# How an antibody Fv sits on a bacterial biotin/lipoyl attachment domain

## The starting pose

The target was a biotin/lipoyl attachment protein from bacteria, possibly one domain of a longer chain. In this family, the cofactor is carried on a lysine in a Met-Lys-Met motif, here Lys38.

Target sequence: MATTEVTSEVIGSVWKVEKAAGDALAEGDLIMILESMKMEIPVEAPVAGTLSELKVAPEDSVEEDQVLCLIES

The binder was an antibody Fv, a paired VH and VL, with residues numbered sequentially along each chain.

Starting design: VH: QVQLQQSGTELKKPGASVKISCKATGYSFRLSYMEWIKQRPGHGLEWIGEIFIYNGKTNYNENFKGKATFTANTSSNTVYMQLSSLTSEDSAVYYCARQGPPYPLTYWGQGTLVTVSA VL: DIVMTQSQKFMSTSVGDRVSVTCKASQNIRDYLAWYQEKPGQSPKTLIYSATSRHSGVPDRFTGSASGTDFTLTITNVQSEDLAEYFCQQYYGGTLTFGGGTKLEIK

Here is the predicted structure of the unmutated complex.
């Protein structure tokens, strides 16, 4: 059992969240979309697992390297 | 320079169907929500629904369930709306519009006139 | 369903005047409110988003404001090219709904 932290690669905000806590994830699945400089930035699952926690919601500001969600695999 | 180019005017008979296209250029719209909007004279603007281009997920206004069906071809950056069982009430201008941050309807297509007459 | 009401269907004004177009939401939508301008024969254009933020290229004479569920688009120093229909639109929930529109005529 492993916990993977999914972090932001950009400074920006959360545009939309496409998954919920408890959802099953395949590697590459879209979890959420960030906005940075008016561009949509995908946040995709780096590993398969279960989305155990969302730490952000739509409209939240995010910083580079901020943890956005956790995946249990 | 984002552009949304819609297919041309359609003249249809009652009971037919019609398929309107909306092609996006000048921007990757893989992560875009594409909205469809109906405008009749005297009735303002009605939201028909949306399609998320990434996965084809649709969300329809309850009033248009069974009337409108959205599809997408991501390789050609094109979305489609099919209207079924046309009646005179379906005569309208139909717009596609792109939802994107930070506001919902940044770019609009030029509109497609659909006329349904016997 | 969130209902957006524009109680004035038509308004008439003169060049140089100040006019306010109003819109009321049936519930709290925070600041998730946009204003669009539709000129005859053209597609709608975004004027205001987030209730008060001007879209790029929109003149300073267009101002959005909000008080609770009451939203206002104010046009100062009205110009002849402001002849259009103005729509408010909420994007708070999972649906988009529009006000019925207000046609602005310039004398």
């Amino acid at each position: 059992m492993a916990t993977t932290e999914v972090t932001s690669e950009v400074i920006g905000s959360v545009w939309k969240v496409e998954k919920a806590a408890g959802d099953a994830l395949a590697e590459g699945d879209l979890i959420m979309i960030l906005e940075s400089m008016k561009m949509e930035i995908p946040v995709e699952a780096p590993v398969a697992g279960t989305l155990s926690e969302l730490k952000v919601a739509p409209e939240d500001s995010v910083e580079e390297d901020q943890v956005l969600c956790l995946i249990e695999s | 320079q984002v552009q949304l180019q819609q297919s041309g005017t359609e003249l249809k008979k009652p009971g037919a169907s019609v398929k309107i296209s909306c092609k996006a250029t000048g921007y990757s719209f893989r992560l875009s929500y594409m909205e469809w909007i109906k405008q009749r004279p005297g009735h303002g603007l009605e939201w028909i629904g949306e399609i998320f281009i990434y996965n084809g997920k649709t969300n329809y206004n309850e009033n248009f369930k069974g009337k409108a069906t959205f599809t997408a071809n991501t390789s050609s950056n094109t979305v489609y709306m099919q209207l079924s069982s046309l009646t005179s009430e379906d005569s309208a201008v139909y717009y596609c519009a792109r939802q994107g941050p930070p506001y919902p309807l940044t770019y609009w297509g030029q509109g497609t006139l659909v006329t349904v007459s016997a | 369903d969130i209902v957006m009401t524009q109680s004035q269907k038509f308004m008439s004004t003169s060049v140089g005047d100040r006019v306010s177009v109003t819109c009321k939401a049936s519930q709290n939508i925070r600041d998730y409110l946009a204003w669009y301008q539709e000129k005859p024969g053209q597609s709608p254009k975004t004027l205001i988003y987030s209730a008060t933020s001007r879209h790029s290229g929109v003149p300073d004479r267009f101002t959005g404001s909000a008080s609770g569920t009451d939203f206002t688009l104010t046009i100062t120093n009205v110009q002849s090219e402001d002849l259009a229909e103005y729509f408010c639109q909420q994007y708070y929930g999972g649906t988009l709904t529009f006000g019925g529109g207000t046609k602005l005529e310039i004398k």

Nothing here was measured at the bench: the structures and the effects of every mutation are computed predictions.

In the starting model, VH did most of the work. From CDR-H1, Tyr27 lay against target Met39 and Glu40 and hydrogen-bonded to Glu40, Arg30 formed a salt bridge with target Glu44, and Leu31 covered target Leu30, Ile33, Glu40 and Pro42. Tyr33 rested on target Lys16 and hydrogen-bonded to target Glu18. CDR-H2 added Phe52, set against target Glu18, Leu30 and Ile33, and Tyr54, against Leu30. In CDR-H3, Arg98 paired with target Glu40, Gln99 met target Trp15 and Lys16, and Pro101 sat against target Trp15, Glu35 and Glu40. VL contributed one main contact, Tyr32 of CDR-L1 on target Glu59.

## Target Leu30 and Lys16, under CDR-H1 and CDR-H2

The first mutant combined VH Tyr54Phe in CDR-H2 with VH Gly100Phe in CDR-H3. It scored below the parent sequence, which was kept. Tyr54 had packed against target Leu30, while Gly100 made only slight contact with target Trp15 and Glu40. The mutant's pose was not reliable enough to show what replaced those contacts. A large ring in place of glycine may have been hard to fit beside Trp15, but the two mutations were not separated, so neither can be blamed alone.

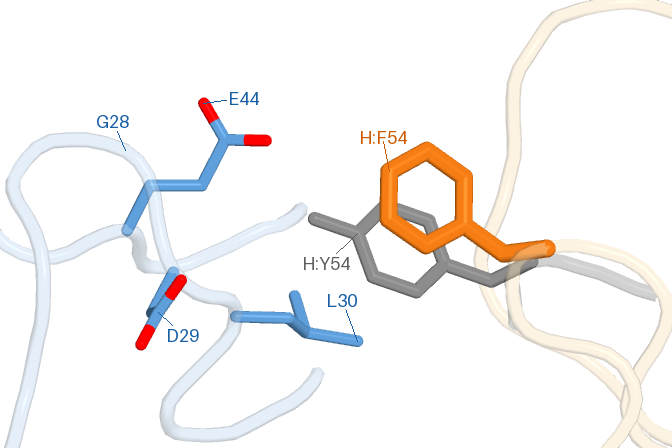
Close-up of VH Tyr54Phe, with the mutant laid onto the parent pose: old side chain gray, new one orange, and target Gly28, Asp29, Leu30 and Glu44 blue. In every panel, a dashed line is a polar contact in that particular model; the description keeps to bonds found in a majority of the models.

Next came VL His55Tyr, in CDR-L2. It scored level with the parent sequence, which stayed in place. Neither the histidine nor the tyrosine held a steady contact with the target, which probably explains the flat result. The one shift was remote: VH Tyr33 now also packed against target Trp15.

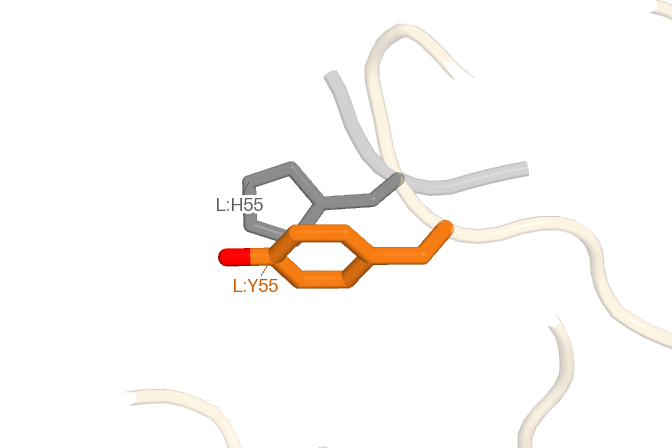
Close-up of VL His55Tyr, with no target residue close enough to be drawn.

VH Tyr33Phe removed a single hydroxyl from CDR-H1. This mutant, too, was predicted to bind about as well as the parent sequence, and it was not carried forward. Tyr33 had rested on target Lys16 and hydrogen-bonded to target Glu18. Phe33 gave up that hydrogen bond but kept Lys16 and gained packing on target Trp15. The added aromatic contact may have offset the lost polar one.

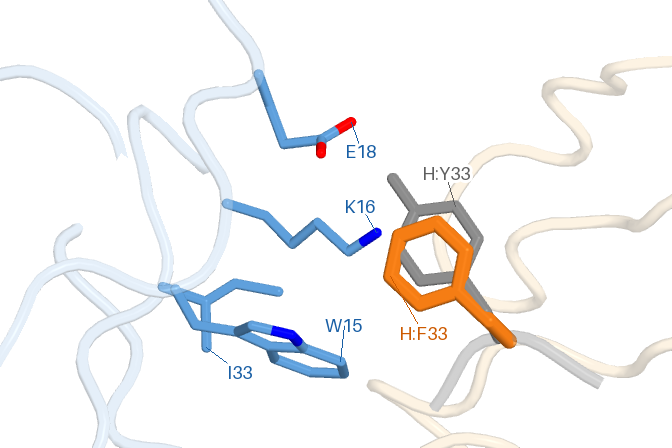
Close-up of VH Tyr33Phe, with target Trp15, Lys16, Glu18 and Ile33.

## Target Glu59 and Trp15, facing CDR-L1 and CDR-H3

Another mutant paired VH Tyr103Gly in CDR-H3 with VL Tyr32Arg in CDR-L1. It was predicted to bind more tightly and became the new parent sequence. At position 103, both the tyrosine and the glycine touched target Trp15 only lightly. At position 32, the tyrosine had packed on target Glu59; the arginine kept that packing and added a salt bridge. Elsewhere, VH Pro101 gained contact with target Met39, and VL Tyr49 with target Lys38. Opposite charges make Arg32 a plausible source of the gain, though the pair was never split.

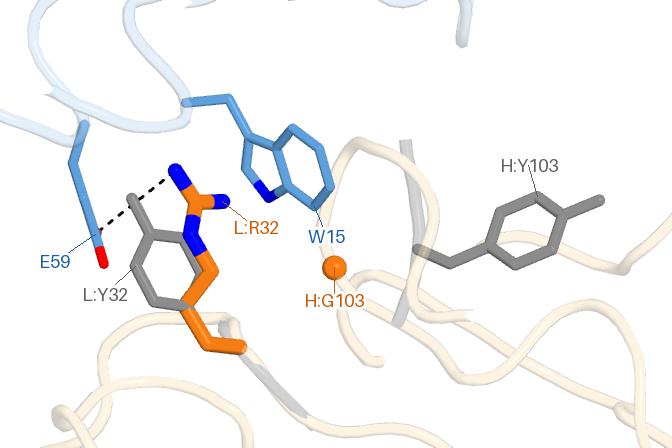
Close-up of VL Tyr32Arg and VH Tyr103Gly, with the old binder laid onto the new pose and target Trp15 and Glu59 drawn.

Four mutations were then made together: VH Tyr33Trp, VH Tyr54Arg, VH Arg98Leu and VL Arg32Lys. The combination scored far below the parent sequence and was dropped. In the parent, Tyr33 packed on target Trp15 and Lys16 and hydrogen-bonded to Glu18. Tyr54 lay on target Leu30 and hydrogen-bonded to its backbone, Arg98 paired with target Glu40, and Arg32 with target Glu59. No dependable pose emerged for the mutant, so the fate of these contacts is unknown. Leucine cannot replace the charge of Arg98, which may have contributed, but the loss belongs to the set as a whole.

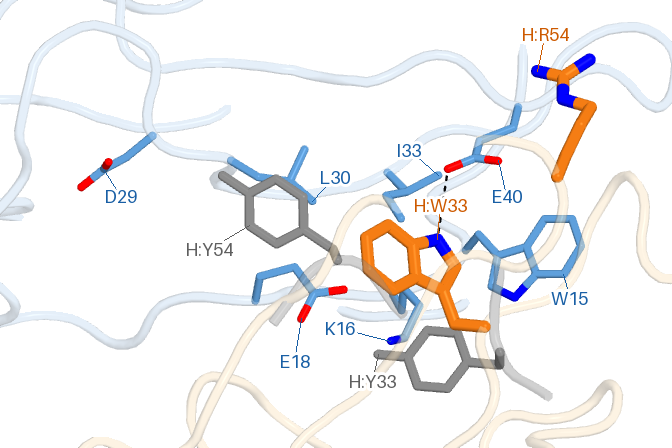
Close-up of VH Tyr33Trp and VH Tyr54Arg, with target Trp15, Lys16, Glu18, Asp29, Leu30, Ile33 and Glu40.

VH Pro102Tyr changed CDR-H3 alone. It was expected to hurt badly, and the parent sequence was retained. Pro102 made only light contact with target Trp15 and Glu35, so lost contact alone seems a thin explanation. Tyrosine is much bulkier than proline and may not have fitted in the space available, but the model gave no trustworthy placement to confirm this.

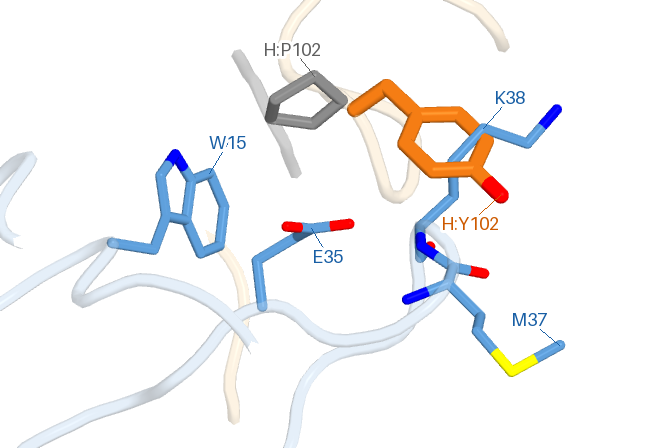
Close-up of VH Pro102Tyr, with the mutant laid onto the parent pose and target Trp15, Glu35, Met37 and Lys38 drawn.

## Target Leu30 and Ile33, beneath Phe52

VH Phe52His placed a more polar ring in CDR-H2. The mutant scored far below the parent sequence and went no further. Phe52 had packed on target Glu18, Leu30 and Ile33, two of which are greasy side chains. Histidine is a poorer match for such a surface, which probably accounts for some of the drop; its own contacts could not be read from an uncertain pose.

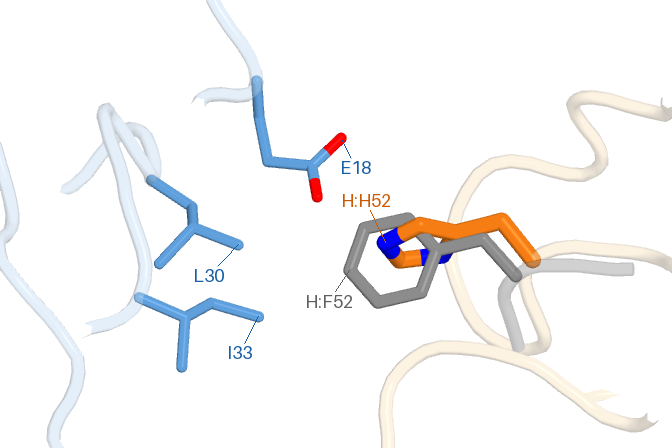
Close-up of VH Phe52His, with the mutant laid onto the parent pose and target Glu18, Leu30 and Ile33 drawn.

The same region was changed again by VH Tyr33His together with VH Phe52Tyr. This mutant was predicted to bind much more weakly, leaving the parent sequence unchanged. Tyr33 had contacted target Trp15, Lys16 and Glu18, and Phe52 had covered Glu18, Leu30 and Ile33. Both replacements bring more polar character to the aromatic surface, a possible reason for the fall. The pose was again unreliable, and the mutations were not tested apart.

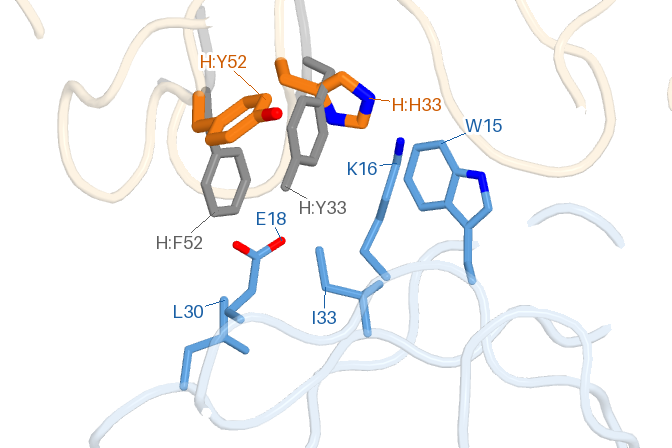
Close-up of VH Tyr33His and VH Phe52Tyr, with the mutant laid onto the parent pose and target Trp15, Lys16, Glu18, Leu30 and Ile33 drawn.

## Target Glu40 and its surroundings, facing CDR-H3 and CDR-H1

VH Pro101Glu put an acid into CDR-H3. It scored far below the parent sequence, which was kept. Pro101 had packed among target Trp15, Glu35, Met39 and Glu40. A negative charge there would sit near two target glutamates, and repulsion is a likely cause, although no confident model of the mutant was available.

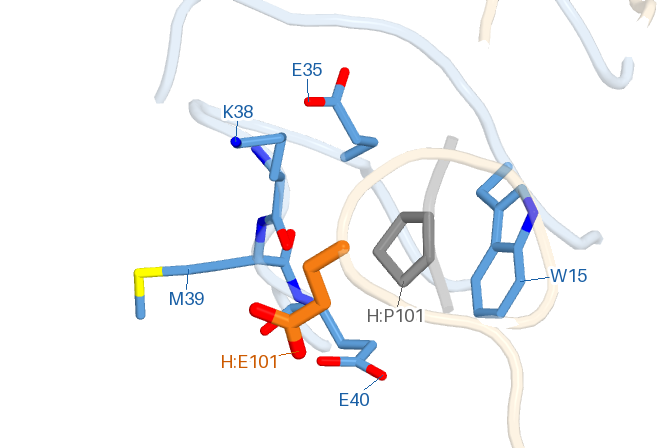
Close-up of VH Pro101Glu, with the mutant laid onto the parent pose and target Trp15, Glu35, Lys38, Met39 and Glu40 drawn.

VH Ser28Asn, in CDR-H1, came next. It scored above the parent sequence and replaced it. Neither serine nor asparagine had a steady contact with the target, and no other contact was seen to change. The modelled interface therefore offers no explanation for the gain.

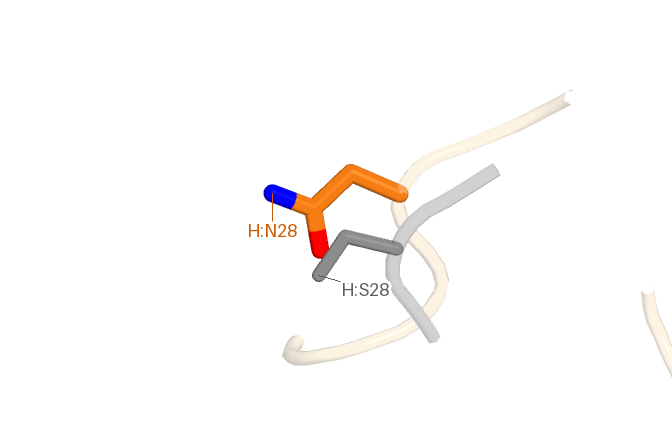
Close-up of VH Ser28Asn, with no target residue close enough to be drawn.

VH Arg98Tyr exchanged a charged CDR-H3 side chain for an aromatic one. The mutant was expected to help, and it became the parent sequence. Arg98 had made a salt bridge with target Glu40; Tyr98 made a hydrogen bond to the same glutamate and packed on it as well. VH Tyr27 also gained packing on Glu40, while VH Tyr33 lost its contact with target Trp15. A tyrosine that combines a polar link with broad contact may suit this spot better than charge alone.

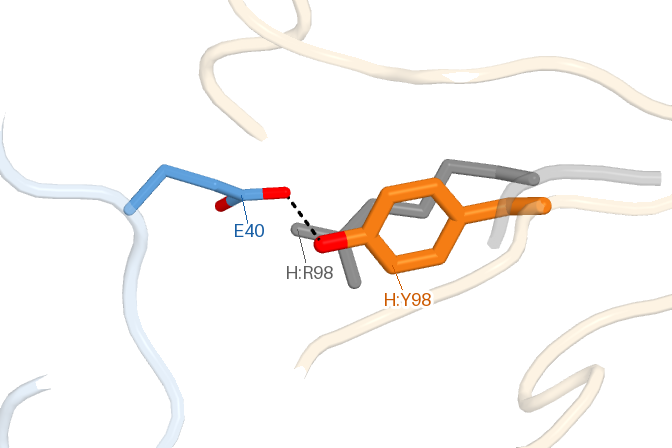
Close-up of VH Arg98Tyr, with target Glu40.

VH Tyr27Met tested the neighboring aromatic residue in CDR-H1. It was predicted to bind more weakly, so the parent sequence stood. Tyr27 had packed on target Glu40 and hydrogen-bonded to it, whereas Met27 kept no steady contact. A salt bridge between VH Lys57 and target Glu18 disappeared too. Methionine's side chain has no hydroxyl with which to replace the polar link, which probably mattered.

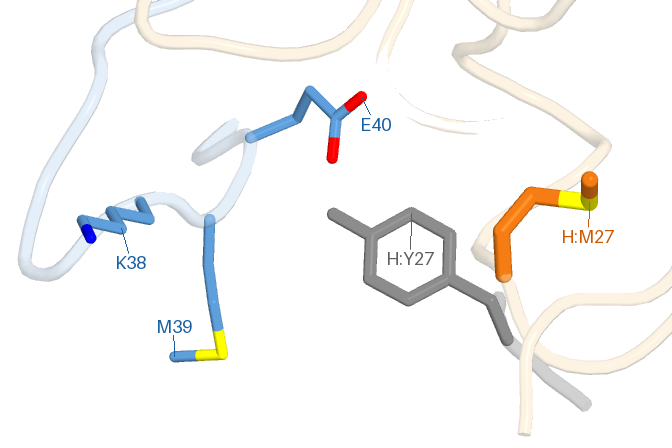
Close-up of VH Tyr27Met, with target Lys38, Met39 and Glu40.

## Target Glu59 and Lys38, along the light chain

VL Arg30Asn altered CDR-L1. Its score was essentially that of the parent sequence, and it was not adopted. Arg30 had formed a salt bridge with target Glu59, and Asn30 formed a hydrogen bond to the same residue. Keeping a polar partner for the glutamate may have been enough to hold the prediction steady.

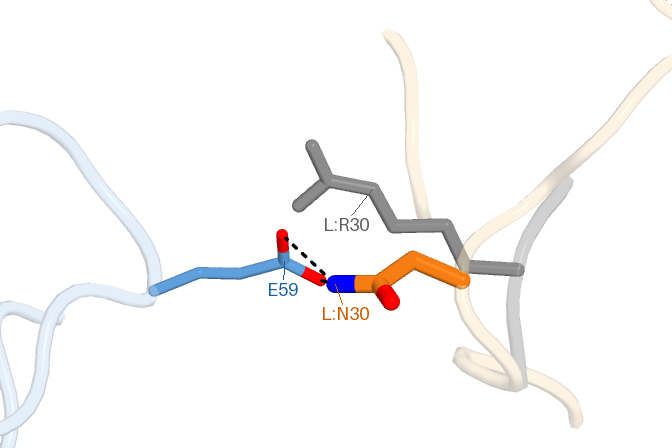
Close-up of VL Arg30Asn, with target Glu59.

VL Gly93Ser was a small change in CDR-L3. It made no clear difference to the prediction, and the parent sequence remained. Neither glycine nor serine reached the target steadily, in keeping with the neutral outcome.

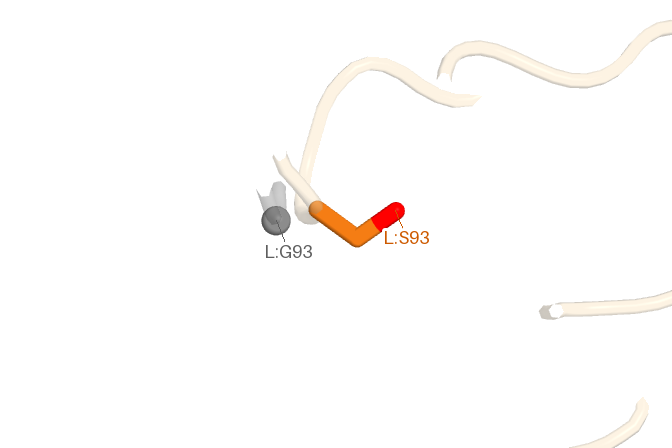
Close-up of VL Gly93Ser, with no target residue close enough to be drawn.

Four light-chain mutations followed as a group: VL Tyr49Asp in the framework, His55Tyr in CDR-L2, and Gly93Ser and Gly94Asp in CDR-L3. Together they scored above the parent sequence and were carried forward. Tyr49 had packed on target Lys38 and hydrogen-bonded to it; Asp49 formed a salt bridge with that lysine instead. Tyr55 touched Lys38 lightly, and Ser93 and Asp94 made no steady contact. Opposite charge at position 49 is the clearest candidate for the gain. Still, His55Tyr and Gly93Ser had been neutral alone in earlier backgrounds, and neither Tyr49Asp nor Gly94Asp was tested by itself.

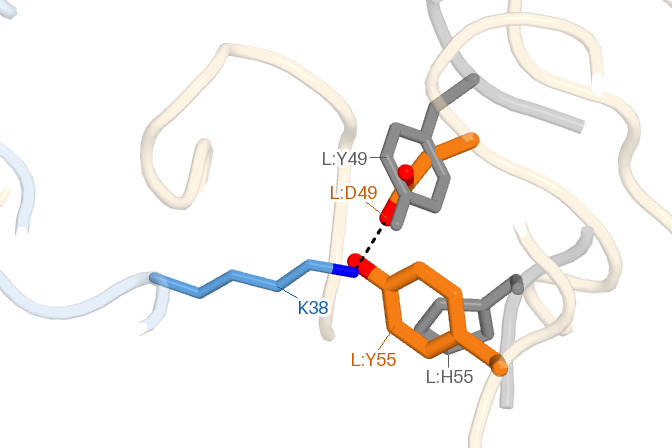
Close-up of VL Tyr49Asp and VL His55Tyr, with target Lys38.

## Target Trp15, against CDR-H3

VH Gln99Asn shortened a CDR-H3 side chain while keeping its amide. The mutant was predicted to bind far more weakly and was set aside. Gln99 had packed on target Trp15, but Asn99 only grazed it. VH Tyr33 regained packing on Trp15, yet VH Tyr98 lost its packing on target Glu40 and VL Asp49 its salt bridge with target Lys38. The shorter side chain probably left Trp15 poorly covered, and the remote losses suggest a wider disturbance.

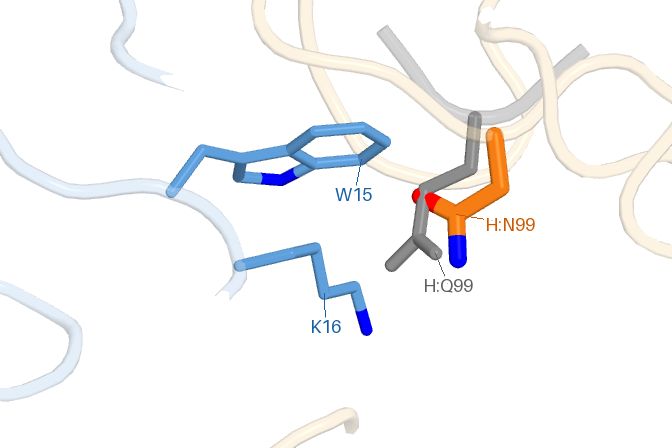
Close-up of VH Gln99Asn, with target Trp15 and Lys16.

## The complete interface

The overall best was therefore the parent sequence that carried the four light-chain mutations. It differed from the start by VH Ser28Asn, Arg98Tyr and Tyr103Gly, and by VL Tyr32Arg, Tyr49Asp, His55Tyr, Gly93Ser and Gly94Asp. It scored far above the starting design, with a confidently predicted interface.

Final design: VH: QVQLQQSGTELKKPGASVKISCKATGYNFRLSYMEWIKQRPGHGLEWIGEIFIYNGKTNYNENFKGKATFTANTSSNTVYMQLSSLTSEDSAVYYCAYQGPPGPLTYWGQGTLVTVSA VL: DIVMTQSQKFMSTSVGDRVSVTCKASQNIRDRLAWYQEKPGQSPKTLIDSATSRYSGVPDRFTGSASGTDFTLTITNVQSEDLAEYFCQQYYSDTLTFGGGTKLEIK

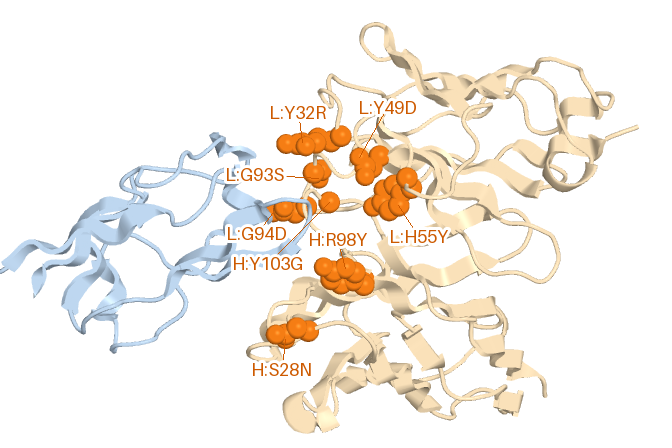
The whole final complex, with the target pale blue, the binder pale orange, and the side chains that differ from the start shown as orange spheres.

## What this target wants from a binder

The predictions favor a VH-centered interface that matches a greasy patch and a ring of charges. Over target Leu30 and Ile33, VH position 52 wants phenylalanine: histidine alone was very costly, and tyrosine fell in a pair. Tyr54 and Leu31 support the same patch, though Tyr54 was changed only in company. At VH 33, tyrosine and phenylalanine looked equivalent, while tryptophan and histidine appeared only in failing combinations.

Target Glu40 favors tyrosine at VH 27 and 98, where a ring and a polar group can both be used. Near target Trp15, VH Gln99 and the compact prolines at 101 and 102 are best left alone; a shorter amide, an added acid and a bulky ring were each predicted to be very damaging.

On the light chain, target Glu59 suits basic or polar partners: arginine at VL 32, with the caveat that it arrived alongside another mutation, and arginine or asparagine at VL 30. Target Lys38 appears to suit an acid at VL 49, also with shared credit. Finally, the predicted gain from VH Ser28Asn is a reminder that contacts do not account for everything.